User: The target is the sulfur reduction protein DsrE from an endosymbiont of Galathealinum brachiosum: MVLGLLLITNGYKEDVIGLIKAGLNKGHTVNVFMMDEGVFYCQDKDIVALNDSDKISMSLCDRSCHLRGITAEMIPQSITEGSQLQNAMMHNAADRIINI

The starting antibody Fv, numbered sequentially along each chain: VH: EVQLVESGGGLIQPGGSLRLSCSASEFDIFYFHMTWVRQAPGKGLEWVSIIKTTGSTYYADSVKGRFSISRDDSRNTLYLQMNSLRAEDTAVYYCARGYKVPGRPSPDNGLDIWGQGTMVTVSS VL: QSALTQPPSASGSPGQSVTISCTGTRSDVANLEYASWYQQHPGKAPKLIISEATKRPSGVPARFSGSKSGNRASLTVSGLQTEDEADYYCSSWVKSRKQMVFGTGTKVTVL

Backbone model:
């Protein structure tokens, strides 16, 4: 199963971690896209640490980062700097999408 | 200026231990894969170890089990703990920063910022 | 045996071109799609000059170019200048081993 996580808001760190871990523990592929306020999760060490297998990917919207003062140098190298194209690709590939 | 400065090198006997430090200026190491590379006198470059932004660490076969890479994000400092040192570990040790390329999160983009190195000599 | 081999030396006259090869010797370096190249002057740290086999980071002169085909990556220095005399190394990330490897190095001499 391919699970998509669309992260739009900030402040739900434990729920985000819980969903990623639950998906990976069930053997799912987990694709995460961060936009709007959700881009701030890219600066969280505990969330970034989960992005370390071939079963998970993390990407974000560069425009959301730009509007919020997050420069390219403030995005961990393990996260794909992208656009709404990556979000559309995630939606197309996912069996289920969860919005937070 | 964006800069890396290594320290902690010196002369040590075989079987000894040293800890190298690498201080970063004008950028935050949390956002980059960080790497140690060494070069024996008159020889080529040899990759030693990487710590990825996820915290995962990997090592060259020649140093596995003897060397340990770590970082302290609050001090913006990368470390290399070297144990059970051998004569063949004699080299200049460089720390280096992963080159970020938009759309490519992999460590295979190369190393864009290097320190000037610190010399480690392992001799009786 | 090194995983990435390079000729030990190459030379050219000012204004000419020099091409340096980097060849994978194992199945896990049979595709150098994202090889990097470094220039190192004596007593200095290496400098990244090519990323992703063909891309120049900001500030690298256009006379440096890279190419790749299968297990081979190449660096070409055109319009050779005296300051291009240096050692050159390729590198690749070996995904299956989660290790970086450097090539054996090439000393370029400007005649």
């Amino acid at each position: 199963m391919v699970l998509g996580l669309l992260l739009i808001t900030n402040g739900y760190k434990e729920d985000v971690i819980g969903l990623i871990k639950a998906g990976l523990n069930k053997g799912h592929t987990v694709n995460v896209f961060m936009m709007d306020e959700g881009v701030f999760y890219c600066q969280d060490k505990d969330i970034v640490a989960l992005n370390d297998s071939d079963k998970i990917s993390m990407s974000l919207c560069d425009r959301s980062c730009h509007l919020r003062g997050i420069t390219a140098e403030m995005i961990p190298q393990s996260i794909t700097e992208g656009s709404q194209l990556q979000n559309a690709m995630m939606h197309n590939a996912a069996d289920r999408i969860i919005n937070i | 200026e964006v800069q890396l400065v290594e320290s902690g090198g010196g002369l040590i006997q075989p079987g000894g231990s040293l800890r190298l430090s690498c201080s970063a200026s004008e950028f935050d190491i949390f956002y980059f894969h960080m790497t140690w590379v060494r070069q024996a006198p008159g020889k080529g470059l040899e990759w030693v170890s990487i710590i990825k932004t996820t915290g995962s660490t990997y090592y060259a076969d020649s140093v596995k089990g003897r060397f340990s890479i770590s970082r302290d994000d609050s001090r913006n400092t990368l470390y290399l703990q070297m144990n059970s040192l051998r004569a063949e570990d004699t080299a200049v040790y460089y720390c280096a920063r992963g080159y970020k390329v938009p759309g490519r999160p992999s460590p295979d983009n190369g190393l864009d910022i290097w320190g000037q190195g610190t010399m480690v000599t392992v001799s009786s | 045996q090194s995983a990435l081999t390079q000729p030990p030396s190459a030379s050219g006259s000012p204004g000419q071109s020099v091409t340096i090869s980097c060849t994978g010797t194992r199945s896990d370096v049979a595709n150098l799609e994202y090889a990097s190249w470094y220039q190192q002057h004596p007593g200095k740290a290496p400098k990244l000059i090519i990323s992703e086999a063909t891309k120049r980071p900001s500030g690298v002169p256009a006379r440096f170019s890279g190419s790749k085909s299968g297990n081979r990556a190449s660096l070409t220095v055109s319009g050779l200048q005296t300051e291009d005399e240096a050692d050159y190394y390729c590198s690749s990330w070996v995904k299956s081993r989660k290790q970086m490897v450097f090539g054996t190095g090439t000393k370029v001499t400007v005649l």

Expert: All structures and binding outcomes here are computer predictions, not measurements.

User: The first round changes heavy Y to F at position 31, heavy P to R at 102 and light P to L at 57. Y31, in CDR-H1, hydrogen-bonds to target Q43 and Q77 and lies against E73 through P76. P102, in CDR-H3, grazes target E81, while P57 makes no lasting contact. What happens?

Expert: The variant is expected to be a stronger binder, so all three substitutions carry forward. F31 loses only the Q43 bond, and L57 stays unengaged. R102 forms a salt bridge with target D62 and bonds to the G82 backbone, plausibly explaining the gain, though it isn't tested alone.

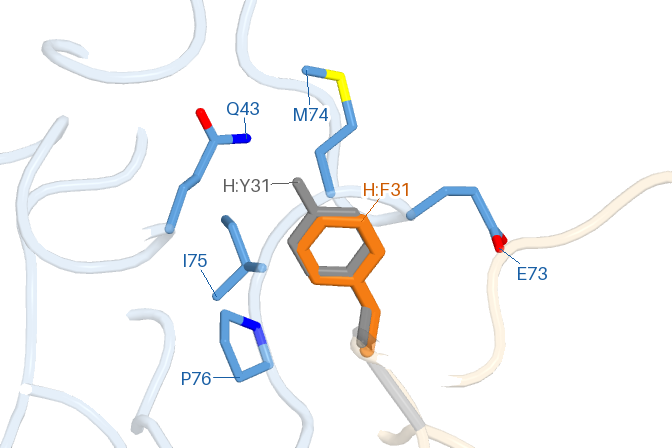
Heavy Y (gray) to F (orange) at position 31, with target Q43 and E73 through P76 in blue. Throughout, dashed lines are the polar contacts of just the one model drawn; the text counts only contacts that most of the models share.

User: Next come heavy F to Y at position 31, Y to H at 58, G to V at 98 and R to P at 102. F31 and R102 make the contacts just described, while Y58 brushes target D52 and G98 brushes Q77.

Expert: A weaker binder is expected. Y31 keeps the same contacts, H58 has no steady partner and V98 rests against target Q77. P102 gives up the salt bridge, one likely cost.

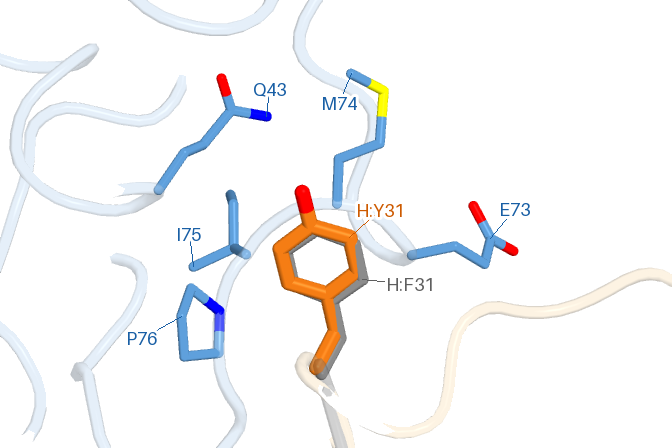
Heavy F to Y at position 31, with target Q43 and E73 through P76.

User: What about heavy F to I at position 30, Y to H at 58 and G to N at 103, plus light A to L at 35? F30 leans on target Q43 and K45, Y58 grazes D52, G103 grazes T80 and E81, and A35 is unengaged.

Expert: This is expected to be a stronger binder and becomes the best design so far. N103 makes a backbone-to-backbone hydrogen bond with target E81, the other three make no steady contact, and heavy P105 leaves target S78. Better anchoring of CDR-H3 may contribute.

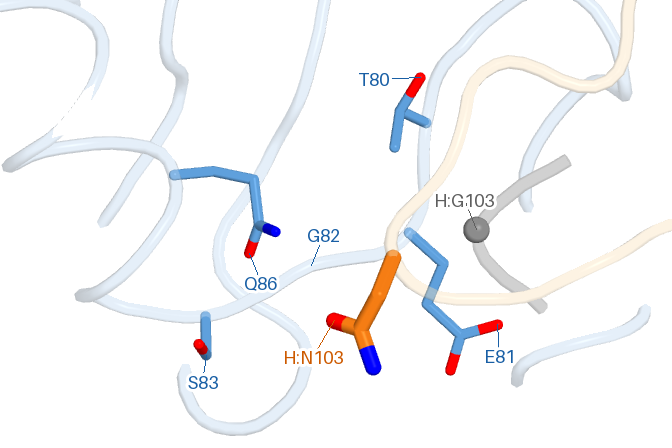
Heavy G to N at position 103, with target T80 through S83 and Q86.

User: Heavy R102 now bridges target D62 and E81. How does R to Y at position 102 fare?

Expert: It is expected to be a far weaker binder. No reliable pose emerges, probably because neutral tyrosine cannot replace a positive charge between two acids.

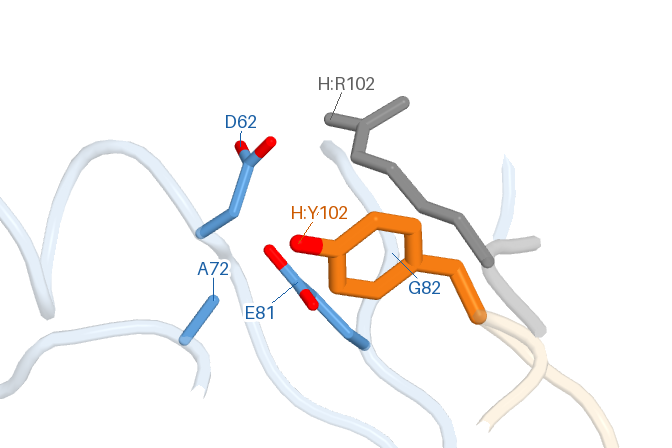
Heavy R to Y at position 102, overlaid on the earlier pose with target D62 and E81.

User: Consider heavy F to H at position 32, S to R at 56, G to Q at 98 and R to T at 102. F32 skims target E73 and Q77, S56 bonds to D52, G98 skims Q77, and R102 pairs with both acids.

Expert: Expect a much weaker binder. H32 bonds to target E73, R56 forms a salt bridge with D52, and Q98 bonds to Q77, but T102 merely rests on E81. The new polar contacts apparently cannot offset the lost bridges or possible crowding at 98.

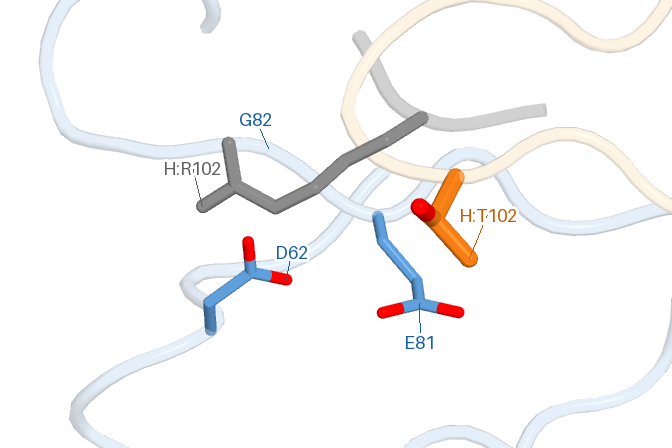
Heavy R to T at position 102, with target D62, E81 and G82.

User: And heavy G to L at position 98 alone, where glycine hardly reaches target Q77?

Expert: That is expected to be a far weaker binder. L98 presses against target Q77, heavy K52 pairs with D52 and heavy P105 meets S78, but heavy N103 loses its E81 bond. Added bulk at the base of CDR-H3 seems to shift the loop.

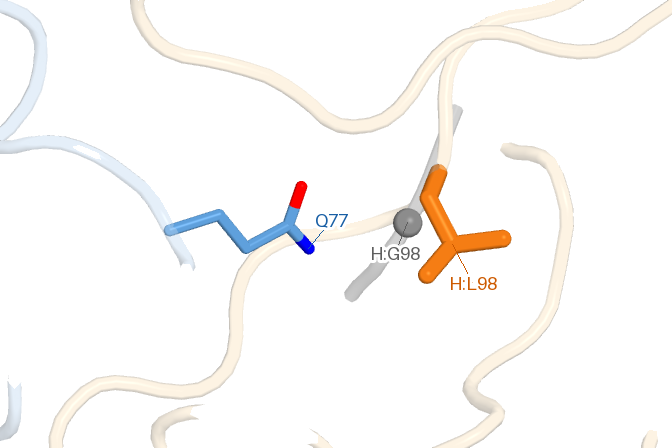
Heavy G to L at position 98, with target Q77.

User: Heavy I30 has no steady partner. What does I to F at position 30 do?

Expert: The result is expected to be a weaker binder. F30 gains contact with target K45, so the contacts don't explain the loss.

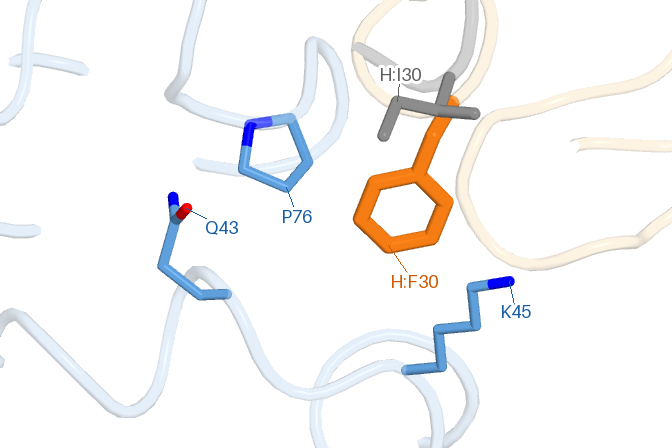
Heavy I to F at position 30, with target Q43, K45 and P76.

User: This round makes heavy Y to P at position 99, R to D at 102, N to I at 103 and S to T at 106. The Y99 backbone bonds to target Q77, which S106 also touches. R102 bridges target D62 and E81, and N103 holds the E81 backbone.

Expert: A far weaker binder is expected, with no dependable pose. Aspartate would likely repel the two acids, and proline may distort the loop, but their effects can't be separated.

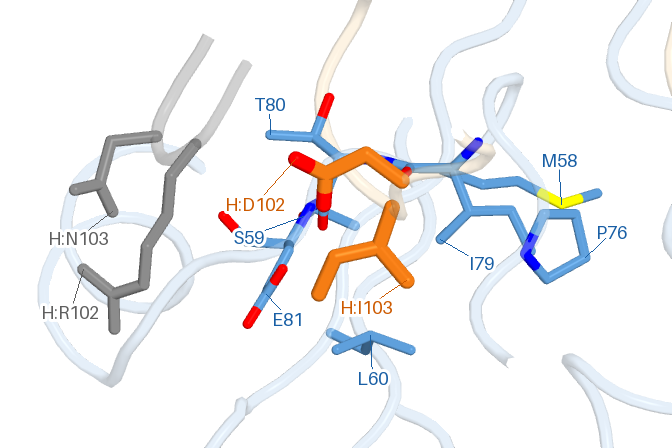
Heavy N to I at position 103 and R to D at 102, overlaid on the earlier pose with target M58 through L60 and I79 through E81.

User: Suppose we combine heavy I to F at position 30, F to Y at 31, G to D at 98 and P to S at 105. I30 is unengaged, F31 contacts target Q43 and E73 through Q77, G98 grazes Q77, and P105 grazes T80.

Expert: The combination is expected to be a much weaker binder. F30 meets target Q43, K45 and P76, Y31 bonds to Q43, D98 bonds to Q77, and S105 touches S78. However, heavy Y99 and N103 lose their backbone bonds, again suggesting a displaced CDR-H3.

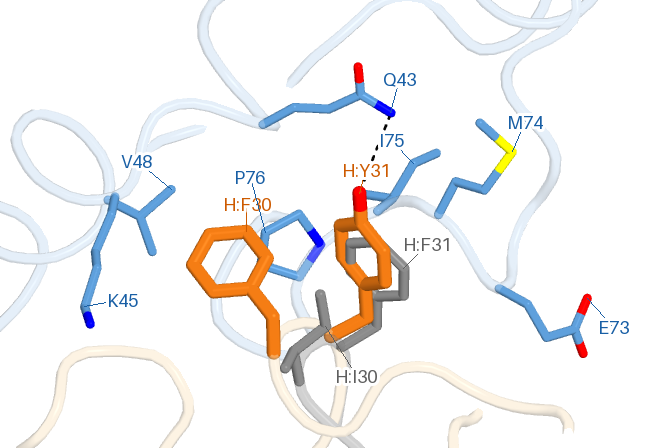
Heavy F to Y at position 31 and I to F at 30, with target Q43, K45 and P76.

User: In CDR-H1, heavy H33 sits against target Q77 and S78, its backbone bonding to Q77. What of H to L at position 33?

Expert: Leucine is expected to give a far weaker binder. The complex can't be placed reliably, hinting that histidine's flat, polar ring suits these polar neighbours better than a branched hydrocarbon.

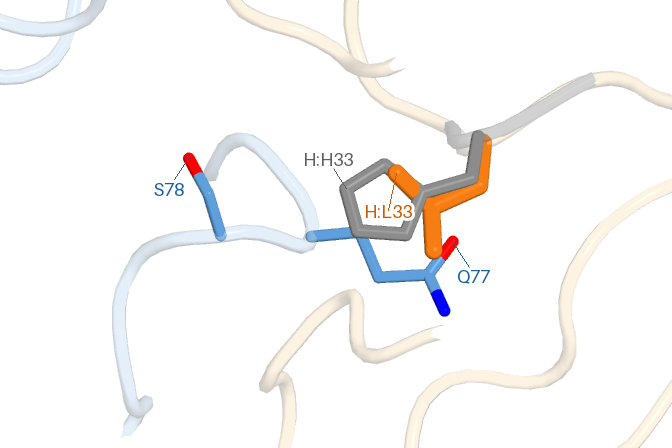
Heavy H to L at position 33, overlaid on the earlier pose with target Q77 and S78.

User: Now take heavy S to F at position 56, N to I at 103, R to T at 104 and P to R at 105. S56 bonds to target D52 and N103 to E81, while R104 and P105 skim T80.

Expert: Together they are expected to make a much weaker binder, without a trustworthy pose. Removing the hydroxyl that holds target D52 and reshaping CDR-H3 could both contribute.

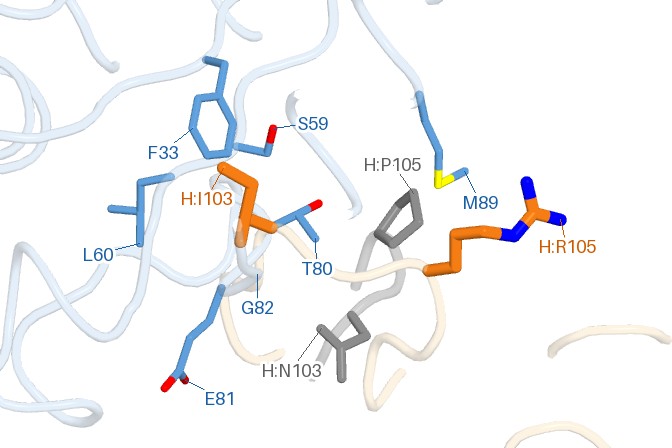
Heavy N to I at position 103 and P to R at 105, overlaid on the earlier pose with target T80 through G82.

User: Heavy F31 covers target Q43 and E73 through P76, with a backbone bond to Q77. How about F to T at position 31?

Expert: The expectation is a far weaker binder. There is no settled pose, and threonine is probably too small to cover that patch.

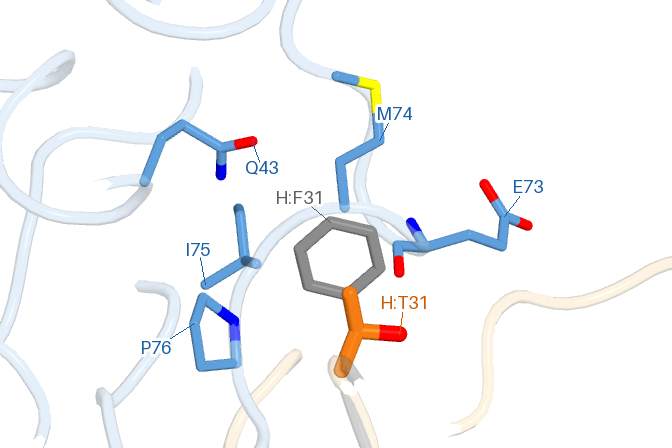
Heavy F to T at position 31, overlaid on the earlier pose with target Q43 and E73 through P76.

User: From those same contacts, what about heavy F to Y at position 31 alone?

Expert: It is expected to be a stronger binder and becomes the best design so far. Y31 loses target I75 but keeps the other contacts and hydrogen-bonds to Q43, likely the benefit of its hydroxyl. This suggests that the accompanying substitutions drive the earlier rounds exchanging F and Y here.

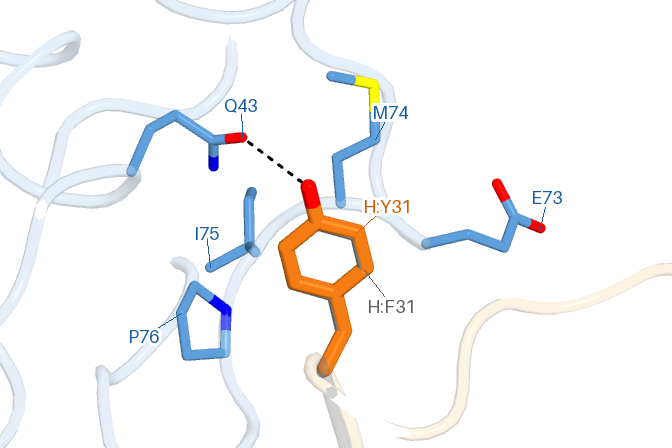
Heavy F to Y at position 31, with target Q43 and E73 through P76.

User: Next are heavy F to L at position 32, T to P at 53 and S to L at 56. F32 brushes target E73 and Q77. In CDR-H2, T53 touches target P76 and Q77 and bonds to S78, and S56 bonds to D52.

Expert: This variant is expected to be a much weaker binder. Its pose is uncertain, but neither proline nor leucine can supply the lost hydroxyl bonds, a plausible cause.

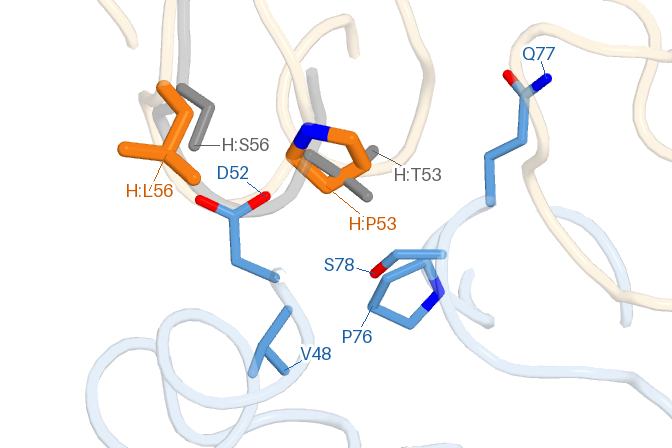
Heavy T to P at position 53 and S to L at 56, overlaid on the earlier pose with target D52 and P76 through S78.

User: Heavy Y31 bonds to target Q43 and Q77 and covers E73, M74 and P76. What follows from Y to S at position 31?

Expert: A far weaker binder is expected, with no reliable pose. As with threonine, a hydroxyl without the ring appears insufficient.

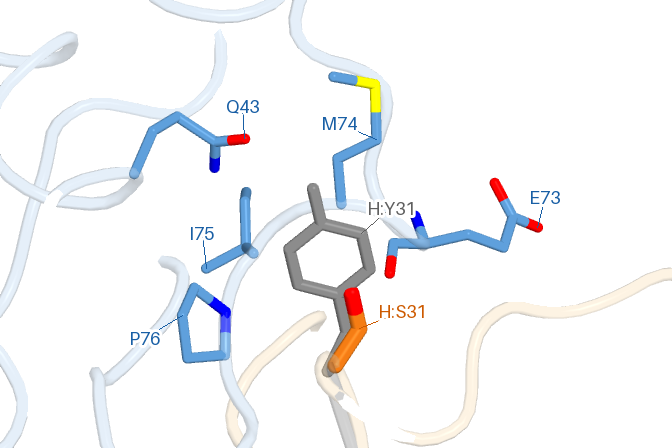
Heavy Y to S at position 31, overlaid on the earlier pose with target Q43 and E73 through P76.

User: Which design is best overall, and what does this target want?

Expert: The design from round thirteen, expected to be a far stronger binder than the start: VH: EVQLVESGGGLIQPGGSLRLSCSASEFDIIYFHMTWVRQAPGKGLEWVSIIKTTGSTHYADSVKGRFSISRDDSRNTLYLQMNSLRAEDTAVYYCARGYKVRNRPSPDNGLDIWGQGTMVTVSS VL: QSALTQPPSASGSPGQSVTISCTGTRSDVANLEYLSWYQQHPGKAPKLIISEATKRLSGVPARFSGSKSGNRASLTVSGLQTEDEADYYCSSWVKSRKQMVFGTGTKVTVL

It carries heavy I30, H58, R102 and N103 and light L35 and L57, with heavy Y31 restored.

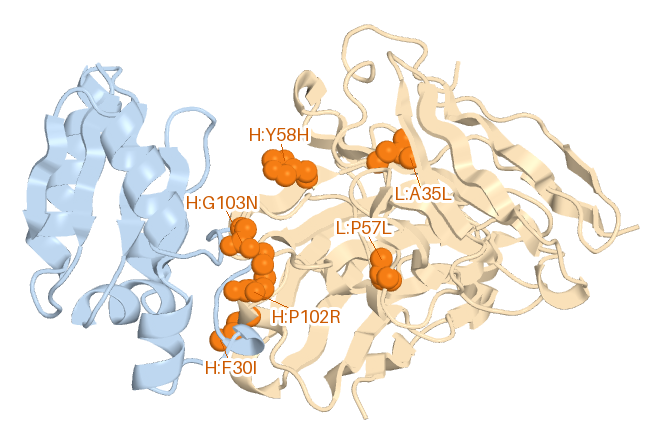
The final complex, with the target pale blue, the binder pale orange and substituted side chains as orange spheres.

The predictions favor an aromatic ring at heavy 31, preferably tyrosine to reach target Q43, and arginine at heavy 102 between target D62 and E81. They also favor histidine at heavy 33 beside target Q77 and S78, isoleucine over phenylalanine at heavy 30, and glycine at heavy 98, which may preserve the backbone bonds of Y99 and N103.

With less direct evidence, they favor small hydroxyl side chains at heavy 53, 54 and 56 for target S78 and D52. Heavy K100 bonds to the target backbone, heavy D73 pairs with target K45 and light K95 with target D54, though none is varied.

They argue against shrinking heavy 31, removing the positive charge at heavy 102 or enlarging heavy 98, even when new contacts appear in exchange.